# Refining an antibody against a bacterial acyl carrier protein

A helical isoleucine sits at the centre of this site, touched by both antibody chains and flanked by acidic side chains. It belongs to the target, an acyl carrier protein from a Deltaproteobacteria bacterium. None of the binders here has been made or tested; their structures and binding outcomes are all computed.

Target sequence: MELEQATPTRQAVRKRLAILMHEIAGVPLEQITETASVDNEIQMESVAFTELQVAIEEEYQIEIDPILILELNGFGAIADYVHGRIINGNGGHEQQPG

Starting antibody Fv: VH: EVQLVQSGPELKKPGASVKVSCKASGYTLTDFSINWVRQAPGQGLEWMGWIFPERGKLTYADDFKGRFVFSLDTSVSTAYLQISSLKAEDTAVYYCERNGRRDNWGQGTLVTVSS VL: DIQVTQSPSSLSASVGDRVTITCITSTDFIFLRNWYQQKPGKVPKLLISGVRYLLPGVPSRFSGSGSGTDFTLTISSLQPEDVATYYCLQIRPKSITFGQGTKVEIK

Predicted complex (target, then binder):
């Protein structure tokens, strides 16, 4: 059985996430900077937010916590969270420290 | 598979304390927030607050600021709810719940407070 | 302060009936609007996230809709296994509010 493709880089996830926010929620790409926040520059309505969540989960075959997304608030932190989920989700169950 | 397993039922007297545990498995604990939800007998669901495990940030609903304390021990992947100065009206089932589209609830912990 | 008003508080309907449950929220800034089902003696479960997205395994007779401060859960053809209490939920970064619940029974 062939292993999955190489894990996307942190930068690749940032770029892809920005494109998804633009396509799904209409957020202008130029406003999606490292410090852009859900409260301000990357606001979106509930349906768009859920569509974004689903798109991320389907593309990367992961589960993400939408509440944690809202608490992180900033684009850079959100992208880092998504990237971290990709790393952990692609490897199957995560082993917990004993 | 994701599981949340809670500690067993508690029978307490008024004025005592109780600590309910919620052990998480099958996922990275710090990647998902944990809610605490109360349901008194015959009543609806009440959100008590949540834990953001990565930073240990805690948010309490207004009615649960005070005697209710959330905590987290990442070394054993367990969230805790401690209730001090127990009152009869604290009698309820207490649930932990992990956020996410594949919603996961603990089985609930019945805390009974009676003289 | 965020409030969710759920109606009706209870209803009784026949198998095959269309059932509608409504939640009105006190704010137009709504991040997530979810619906939960709690069958008698069971833990709650999420049915619908984000207004209209059915979770895996939820029968297609369940649907959600709404806009602004008003959103609904519809069961197009009520079945015996749908006897439960249904809760709506409004989620924001700093607070979560459940509706008071709607108890659904079969006549």
């Amino acid at each position: 059985m062939e292993l999955e493709q190489a894990t996307p880089t942190r930068q690749a996830v940032r770029k892809r996430l920005a494109i998804l926010m633009h396509e799904i929620a209409g957020v202008p790409l130029e406003q999606i900077t490292e410090t852009a926040s859900v409260d301000n520059e990357i606001q979106m309505e509930s349906v768009a937010f859920t569509e974004l969540q689903v798109a991320i989960e389907e593309e990367y075959q992961i589960e993400i916590d939408p509440i944690l997304i809202l608490e992180l608030n900033g684009f850079g932190a959100i992208a880092d969270y998504v990237h971290g989920r990709i790393i952990n989700g692609n490897g199957g169950h995560e082993q917990q420290p004993g | 598979e994701v599981q949340l397993v809670q500690s067993g039922p508690e029978l307490k007297k008024p004025g005592a304390s109780v600590k309910v545990s919620c052990k998480a498995s099958g996922y990275t604990l710090t990647d998902f927030s944990i809610n605490w939800v109360r349901q008194a007998p015959g009543q609806g669901l009440e959100w008590m607050g949540w834990i953001f495990p990565e930073r240990g940030k805690l948010t309490y609903a207004d009615d649960f600021k005070g005697r209710f304390v959330f905590s987290l021990d990442t070394s054993v992947s367990t969230a805790y709810l401690q209730i001090s100065s127990l009152k009869a009206e604290d009698t309820a089932v207490y649930y932990c719940e992990r956020n996410g589209r594949r919603d996961n609830w603990g089985q609930g912990t019945l805390v009974t407070v009676s003289s | 302060d965020i409030q969710v008003t759920q109606s009706p508080s209870s209803l009784s309907a026949s198998v095959g009936d269309r059932v509608t449950i409504t939640c009105i929220t006190s704010t137009d800034f709504i991040f997530l609007r979810n619906w939960y089902q709690q069958k008698p003696g069971k833990v709650p479960k999420l049915l619908i996230s984000g207004v209209r997205y059915l979770l895996p395994g939820v029968p297609s007779r369940f649907s959600g809709s709404g806009s602004g401060t008003d959103f609904t859960l519809t069961i197009s053809s009520l079945q015996p296994e749908d006897v439960a209490t249904y809760y709506c939920l409004q989620i924001r970064p700093k607070s979560i509010t459940f509706g008071q619940g709607t108890k659904v029974e079969i006549k």

That central residue is Ile67. Antibody residues are always labelled heavy or light and are numbered sequentially along each chain; unlabelled residues are the target's. Each variant is built on the current lead, initially the starting antibody, and compared with it.

## Leucine in place of heavy Gly26

Q: Heavy Gly26, in CDR-H1, has no steady target contact. Claim: the leucine variant is predicted to bind better. Agree or disagree?

A: Disagree; it's about equal, and the lead stands. Leucine only grazes Glu94, probably too little to matter.

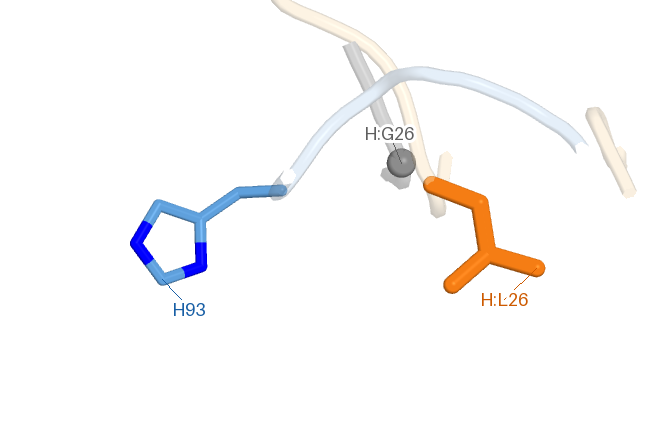
Leucine (orange) in place of heavy Gly26 (gray), with the target's His93 (blue). The close-ups each come from a single predicted structure, whose polar contacts are dashed; the text counts only contacts that most of the models share.

## Proline in place of heavy Asn99

Q: Heavy Asn99, in CDR-H3, rests against Ile67. How's predicted binding affected by proline?

A: Positively, and this becomes the current lead. Proline touches both Asp65 and Ile67, while light Arg33 gains a backbone hydrogen bond to Ser46. The nonpolar ring plausibly suits Ile67 and steadies the loop.

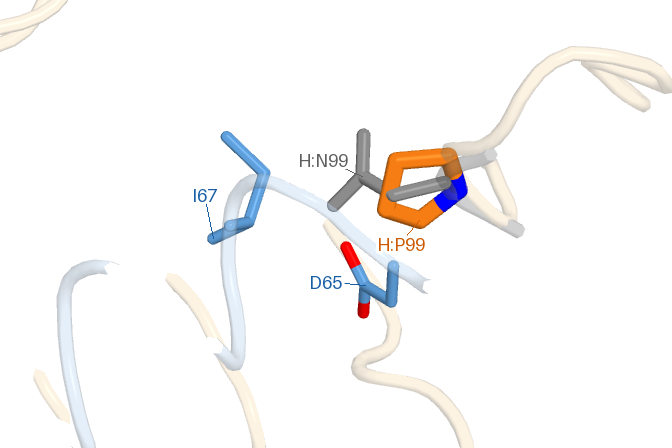
Proline in place of heavy Asn99, with Asp65 and Ile67.

## Leucine in place of heavy Phe32 and light Ile30, arginine in place of heavy Ser33, tyrosine in place of light Arg52

Q: Heavy Phe32 covers Glu63, Ile64, Asp65 and Arg85, and heavy Ser33 hydrogen-bonds to Asp65. Light Ile30 skims Met44 to Ser46, and light Arg52 pairs with Glu51. Do these mutations make a better or worse predicted binder?

A: A much worse one, so they are dropped. Heavy Arg33 forms a salt bridge with Asp65, but heavy Leu32 keeps only its Asp65 contact. The antibody shifts, pulling heavy Phe52 and heavy Pro99 off Ile67. No single mutation can be blamed.

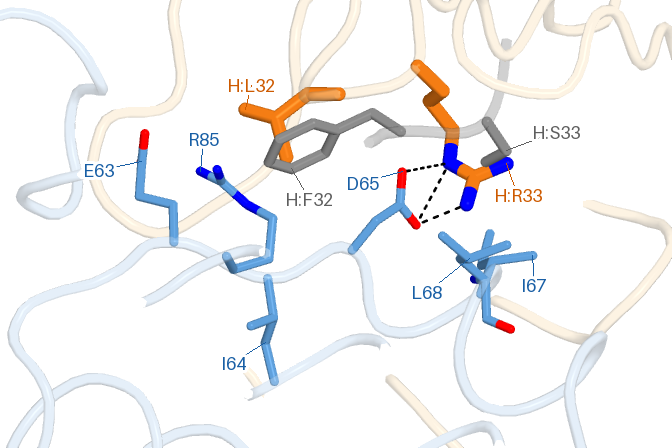
Leucine and arginine in place of heavy Phe32 and heavy Ser33, with Asp65, Ile67 and Arg85.

## Tyrosine in place of heavy Ser33, glutamine in place of heavy Arg102, leucine in place of light Ile30, threonine in place of light Pro93

Q: Heavy Ser33 bonds to Asp65, and heavy Arg102 pairs with Glu63 and Glu94. The two light residues make only glancing contacts. Claim: this variant is predicted to beat the lead. Agree?

A: Disagree; it's worse and is set aside. Tyrosine reaches Ile67, Leu68 and Glu71 but gives up serine's side-chain bond, and heavy Phe52 leaves Ile67. Crowding may contribute, as may the salt bridges that neutral glutamine cannot make.

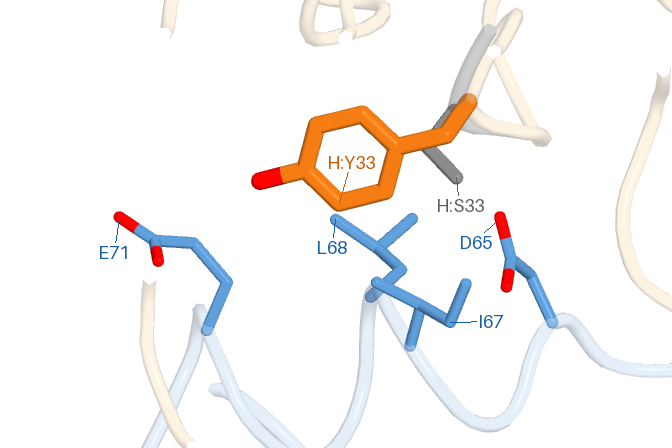
Tyrosine in place of heavy Ser33, with Asp65, Ile67, Leu68 and Glu71.

## Lysine in place of heavy Pro99, valine in place of heavy Arg101, serine in place of light Leu32, threonine in place of light Val51

Q: Heavy Pro99 touches Asp65 and Ile67, and heavy Arg101 holds Glu57 and Glu63. Light Leu32 meets Phe49 and Pro66, and light Val51 meets Val47. How's predicted binding affected?

A: Very negatively, and the lead stays. Valine touches Gln53 and Val54 but cannot pair with Glu57, while serine abandons Phe49 and Pro66. Losing both charge pairing and hydrophobic cover probably outweighs threonine's new bond to Ser46.

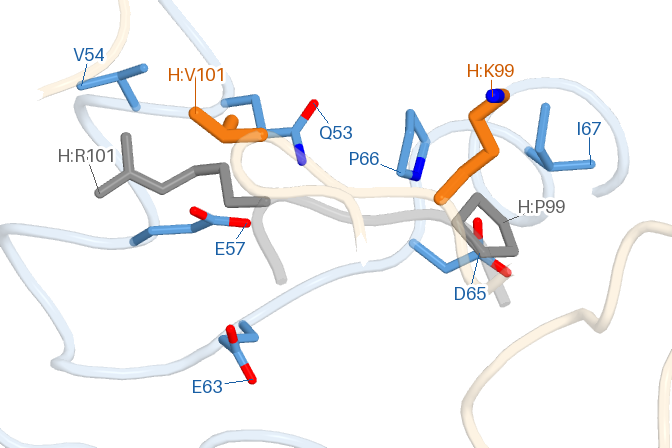
Lysine and valine in place of heavy Pro99 and heavy Arg101, with Glu57, Glu63 and Ile67.

## Aspartate in place of heavy Gly26, proline in place of heavy Asp31, lysine in place of heavy Ser33, glutamine in place of light Ile91

Q: Heavy Gly26 brushes Glu94, heavy Asp31 holds Tyr81 and Arg85, heavy Ser33 bonds to Asp65, and light Ile91 touches Ile67. Could you assess whether the predicted binder is better or worse?

A: Far worse, so nothing carries forward. Lysine pairs with Glu71, but proline loses the Tyr81 hydrogen bond and Arg85 salt bridge, and glutamine puts a polar group against Ile67. Heavy Phe52 again leaves Ile67, hinting that long side chains fit poorly at heavy position 33.

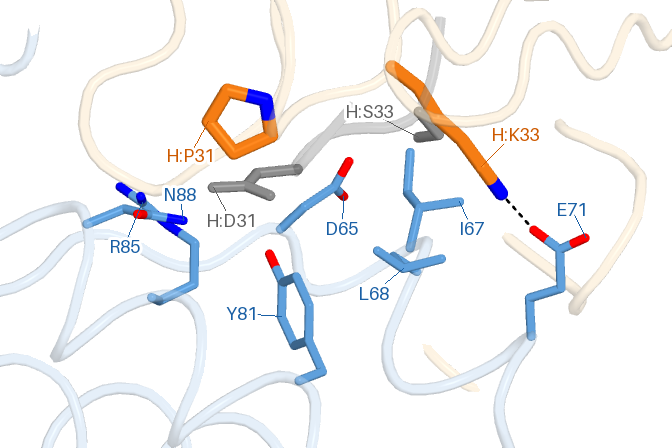
Proline and lysine in place of heavy Asp31 and heavy Ser33, with Asp65, Glu71, Tyr81 and Arg85.

## Leucine in place of heavy Arg55

Q: Heavy Arg55, in CDR-H2, leans on Leu72. Claim: leucine improves predicted binding. Agree or disagree?

A: Disagree; it's about equal, and the lead keeps arginine. Leucine touches Leu68 instead, apparently an even trade.

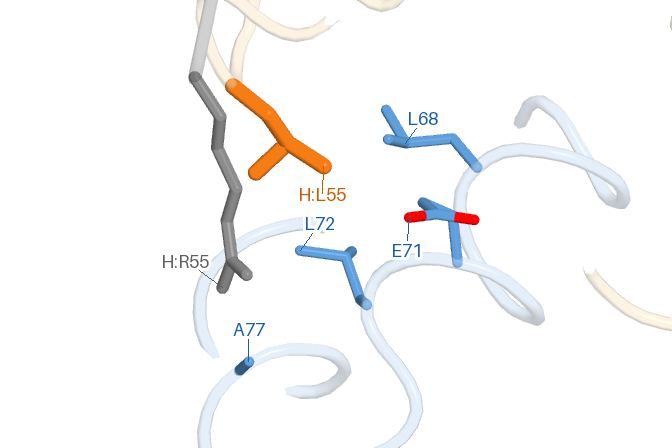
Leucine in place of heavy Arg55, with Leu68 and Leu72.

## Valine, tyrosine, alanine and arginine in place of light Ile30, Phe31, Val51 and Pro93

Q: Light Phe31 makes a backbone bond to Ser46, and light Val51 touches Val47. Light Ile30 skims Met44 to Ser46, and light Pro93 skims Asp39 and Leu70. How's predicted binding affected?

A: It isn't, really, so the lead is unchanged. Tyrosine hydrogen-bonds to Asp39 and arginine pairs with it, while tyrosine lacks the Ser46 bond and alanine hardly reaches Val47. Gains and losses may cancel.

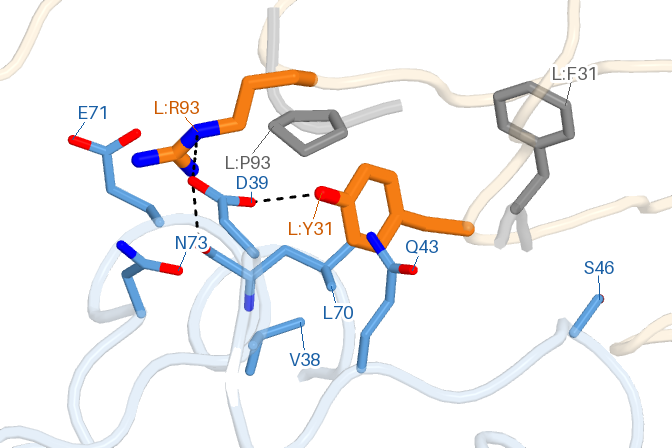
Tyrosine and arginine in place of light Phe31 and light Pro93, with Asp39, Ser46 and Leu70.

## Tyrosine in place of heavy Glu54, leucine in place of heavy Arg55, proline in place of light Phe31, alanine in place of light Val51

Q: Heavy Glu54 has no steady contact, and heavy Arg55 touches Leu72. Light Phe31 bonds to Ser46, and light Val51 touches Val47. Is the predicted binder better or worse?

A: Better, and all four mutations join the current lead. Tyrosine settles against Leu68, Leu72 and Tyr81, with leucine also covering the first two. Proline keeps the Ser46 bond and adds Phe49 and Leu70, while alanine barely reaches the target. Covering two hydrophobic patches probably helps, though no mutation earns individual credit, and the leucine made little difference alone.

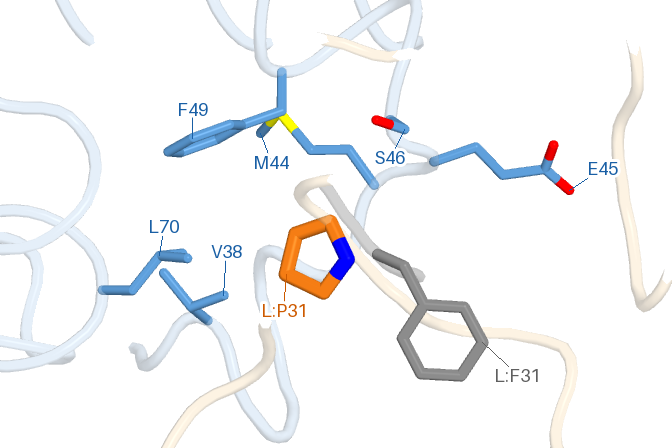
Proline in place of light Phe31, with Ser46, Phe49 and Leu70.

## Tyrosine in place of light Arg52

Q: Light Arg52, in CDR-L2, touches Val47 and pairs with Glu51. Claim: tyrosine makes a better predicted binder. Agree?

A: Disagree; it's about equal and isn't kept. The ring lies against Val47, Thr50 and Glu51, perhaps compensating for the salt bridge.

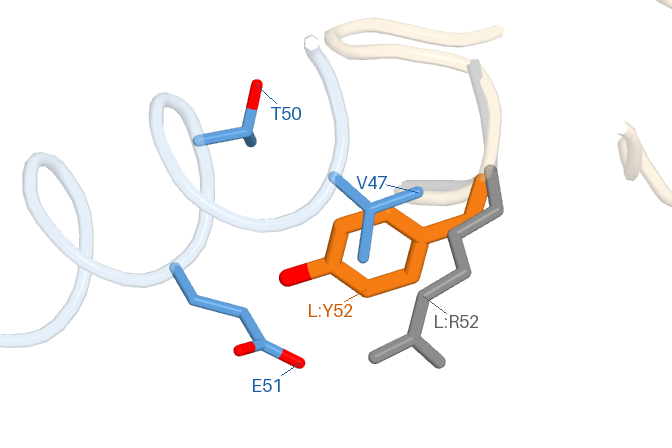
Tyrosine in place of light Arg52, with Val47, Thr50 and Glu51.

## Isoleucine in place of heavy Leu55

Q: Heavy Leu55 covers Leu68 and Leu72. How's predicted binding affected by isoleucine?

A: Hardly at all, and leucine stays. Isoleucine only brushes Glu71 and Leu72, suggesting that close packing here is optional.

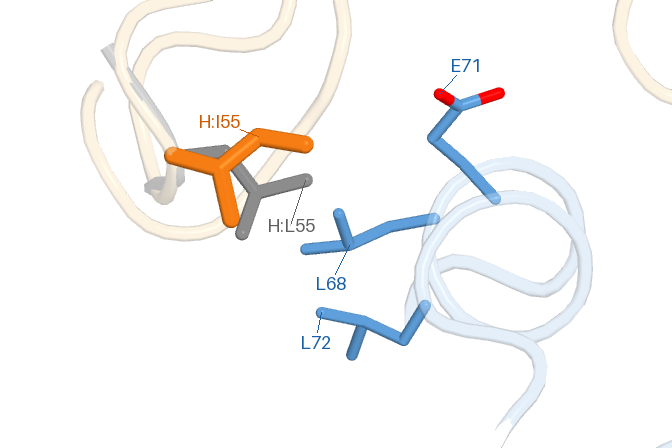
Isoleucine in place of heavy Leu55, with Leu68, Glu71 and Leu72.

## Lysine in place of heavy Phe32 and Arg101, tyrosine in place of heavy Lys57 and Pro99

Q: Heavy Phe32 spans Glu63 to Asp65 and Arg85, and heavy Pro99 touches Ile67. Heavy Lys57 pairs with Glu71, and heavy Arg101 holds Glu57 and Glu63. Would you call the predicted binder better or worse?

A: Worse, so the lead holds. The tyrosines keep contact with Glu71 and Ile67, and heavy Lys101 still pairs with Glu57. Heavy Lys32, however, makes just a bond to Ile64's backbone, and heavy Asp31 loosens from Tyr81 and Arg85. The missing phenyl ring is one suspect.

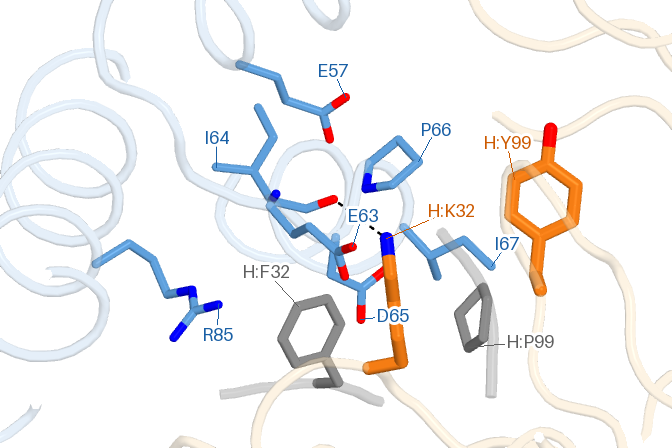
Lysine and tyrosine in place of heavy Phe32 and heavy Pro99, with Ile64, Pro66, Ile67 and Arg85.

## Aspartate in place of light Pro93

Q: Light Pro93, in CDR-L3, rests on Asp39 and Leu70. Claim: aspartate strengthens predicted binding. Agree?

A: Disagree; it's about equal, and proline remains. Aspartate sits near the like-charged Asp39, and the contacts don't clearly explain why that is tolerated.

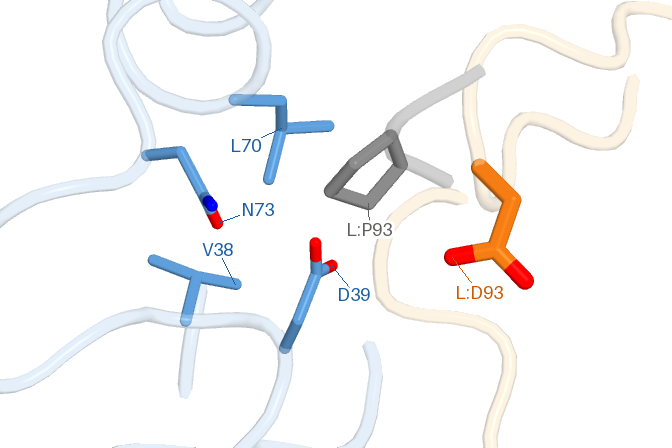
Aspartate in place of light Pro93, with Asp39 and Leu70.

## Arginine in place of light Phe29

Q: Light Phe29, in CDR-L1, touches Gln43. How's predicted binding affected by arginine?

A: It isn't, really, and the lead stands. Arginine grazes Gln43 and finds no acidic partner, so this position seems peripheral.

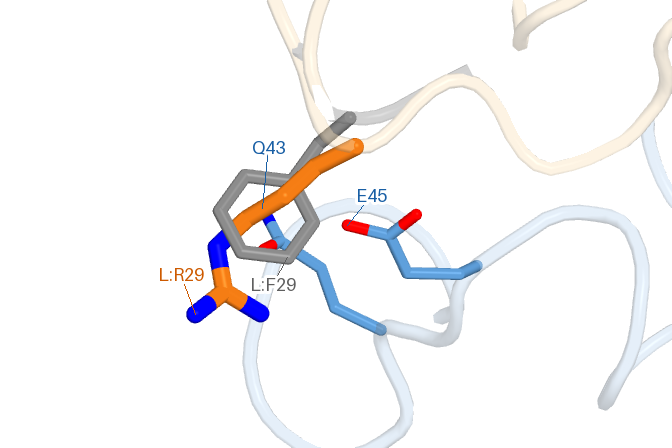
Arginine in place of light Phe29, with Gln43 and Glu45.

## Lysine in place of heavy Phe32

Q: Heavy Phe32 lies across Glu63, Ile64, Asp65 and Arg85. Does lysine alone give a better or worse predicted binder?

A: A worse one, which is discarded. Lysine pairs with Glu63 and bonds to Ile64's backbone, but leaves Arg85. Heavy Asp31 also loses Tyr81, and heavy Tyr54 loses Leu72. The phenyl ring's broad packing seems worth more than an extra salt bridge.

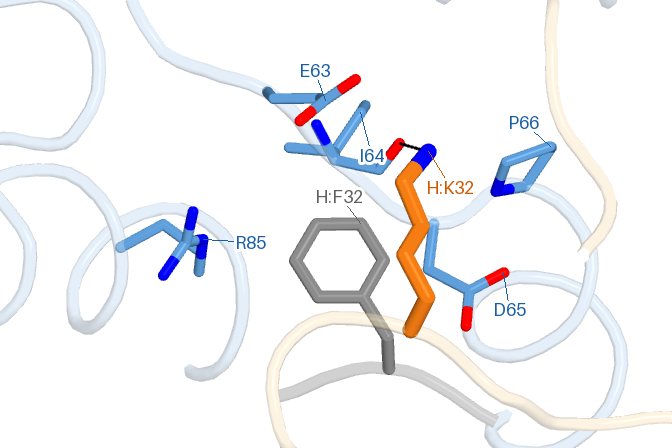
Lysine in place of heavy Phe32, with Glu63, Ile64, Asp65 and Arg85.

## Tyrosine in place of heavy Phe32 and Gly100, glutamate in place of light Pro31, glutamine in place of light Arg33

Q: Heavy Phe32 covers Glu63 to Asp65 and Arg85, while heavy Gly100 skims Glu63, Ile64 and Pro66. Both light residues bond to Ser46, and light Pro31 also touches Phe49 and Leu70. Claim: predicted binding improves. Agree?

A: Disagree; it's worse and isn't adopted. Heavy Tyr100 reaches Gln53 and Pro66, and heavy Tyr32 bonds to Glu63 but stops packing against Ile64 and Arg85. Glutamate loses Ser46 and Phe49 and approaches the like-charged Asp39. Several changes could share the blame.

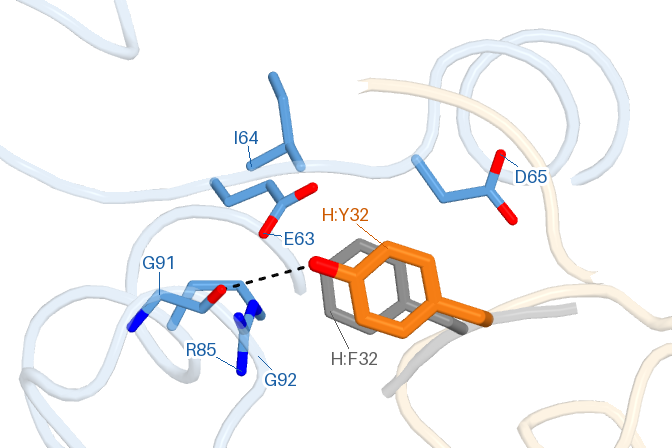
Tyrosine in place of heavy Phe32, with Glu63, Ile64, Asp65 and Arg85.

## Asparagine in place of heavy Gly100

Q: Heavy Gly100 just brushes Glu63, Ile64 and Pro66. How's predicted binding affected by asparagine?

A: Barely, so glycine stays. Asparagine hydrogen-bonds to Glu63 while heavy Arg101 and heavy Arg102 lose their backbone bonds to it, apparently an even exchange.

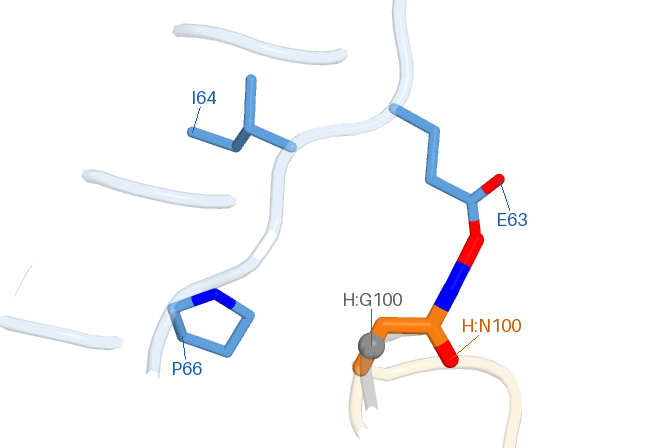
Asparagine in place of heavy Gly100, with Glu63, Ile64 and Pro66.

## The resulting design

The best design carries heavy Tyr54, heavy Leu55, heavy Pro99, light Pro31 and light Ala51. It is predicted to bind better than the starting antibody, with a confidently modelled interface.

Final Fv: VH: EVQLVQSGPELKKPGASVKVSCKASGYTLTDFSINWVRQAPGQGLEWMGWIFPYLGKLTYADDFKGRFVFSLDTSVSTAYLQISSLKAEDTAVYYCERPGRRDNWGQGTLVTVSS VL: DIQVTQSPSSLSASVGDRVTITCITSTDFIPLRNWYQQKPGKVPKLLISGARYLLPGVPSRFSGSGSGTDFTLTISSLQPEDVATYYCLQIRPKSITFGQGTKVEIK

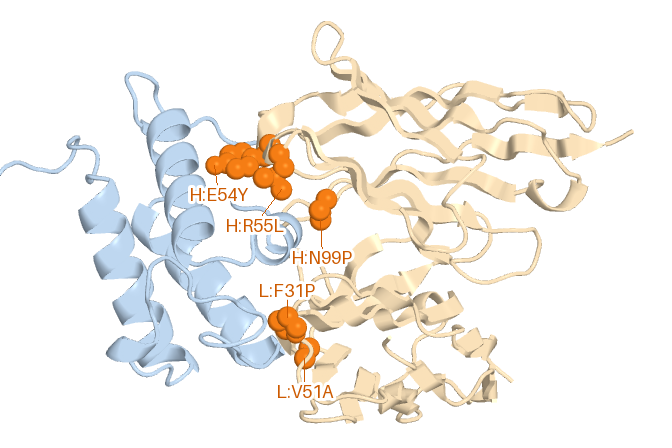
The final complex, with the target pale blue, the antibody pale orange and the mutated side chains as orange spheres.

## What this target wants

The predictions favor nonpolar side chains around Ile67: heavy Trp50, heavy Phe52, light Ile91 and heavy Pro99, the only mutation that helps alone. They also favor covering the neighbouring hydrophobic patches, with heavy Tyr54 on Leu68, Leu72 and Tyr81, and light Pro31 and light Leu32 on Phe49, although that evidence comes from combined mutations.

CDR-H1 looks demanding. Every variant replacing heavy Phe32 is predicted to bind worse, including lysine alone. Small, polar heavy Ser33 appears to suit Asp65, and acidic heavy Asp31 to suit Arg85, though neither is mutated by itself. Around this core, heavy Lys57 meets Glu71, and heavy Arg98, Arg101 and Arg102 meet Glu63 or Glu57.

Heavy positions 26, 55 and 100 and light positions 29, 52 and 93 tolerate the single mutations tried, without predicted gain. The models argue against bulk at heavy position 33, stripping hydrophobic cover, and trading the ring of heavy Phe32 for a positive charge simply because the target is acidic.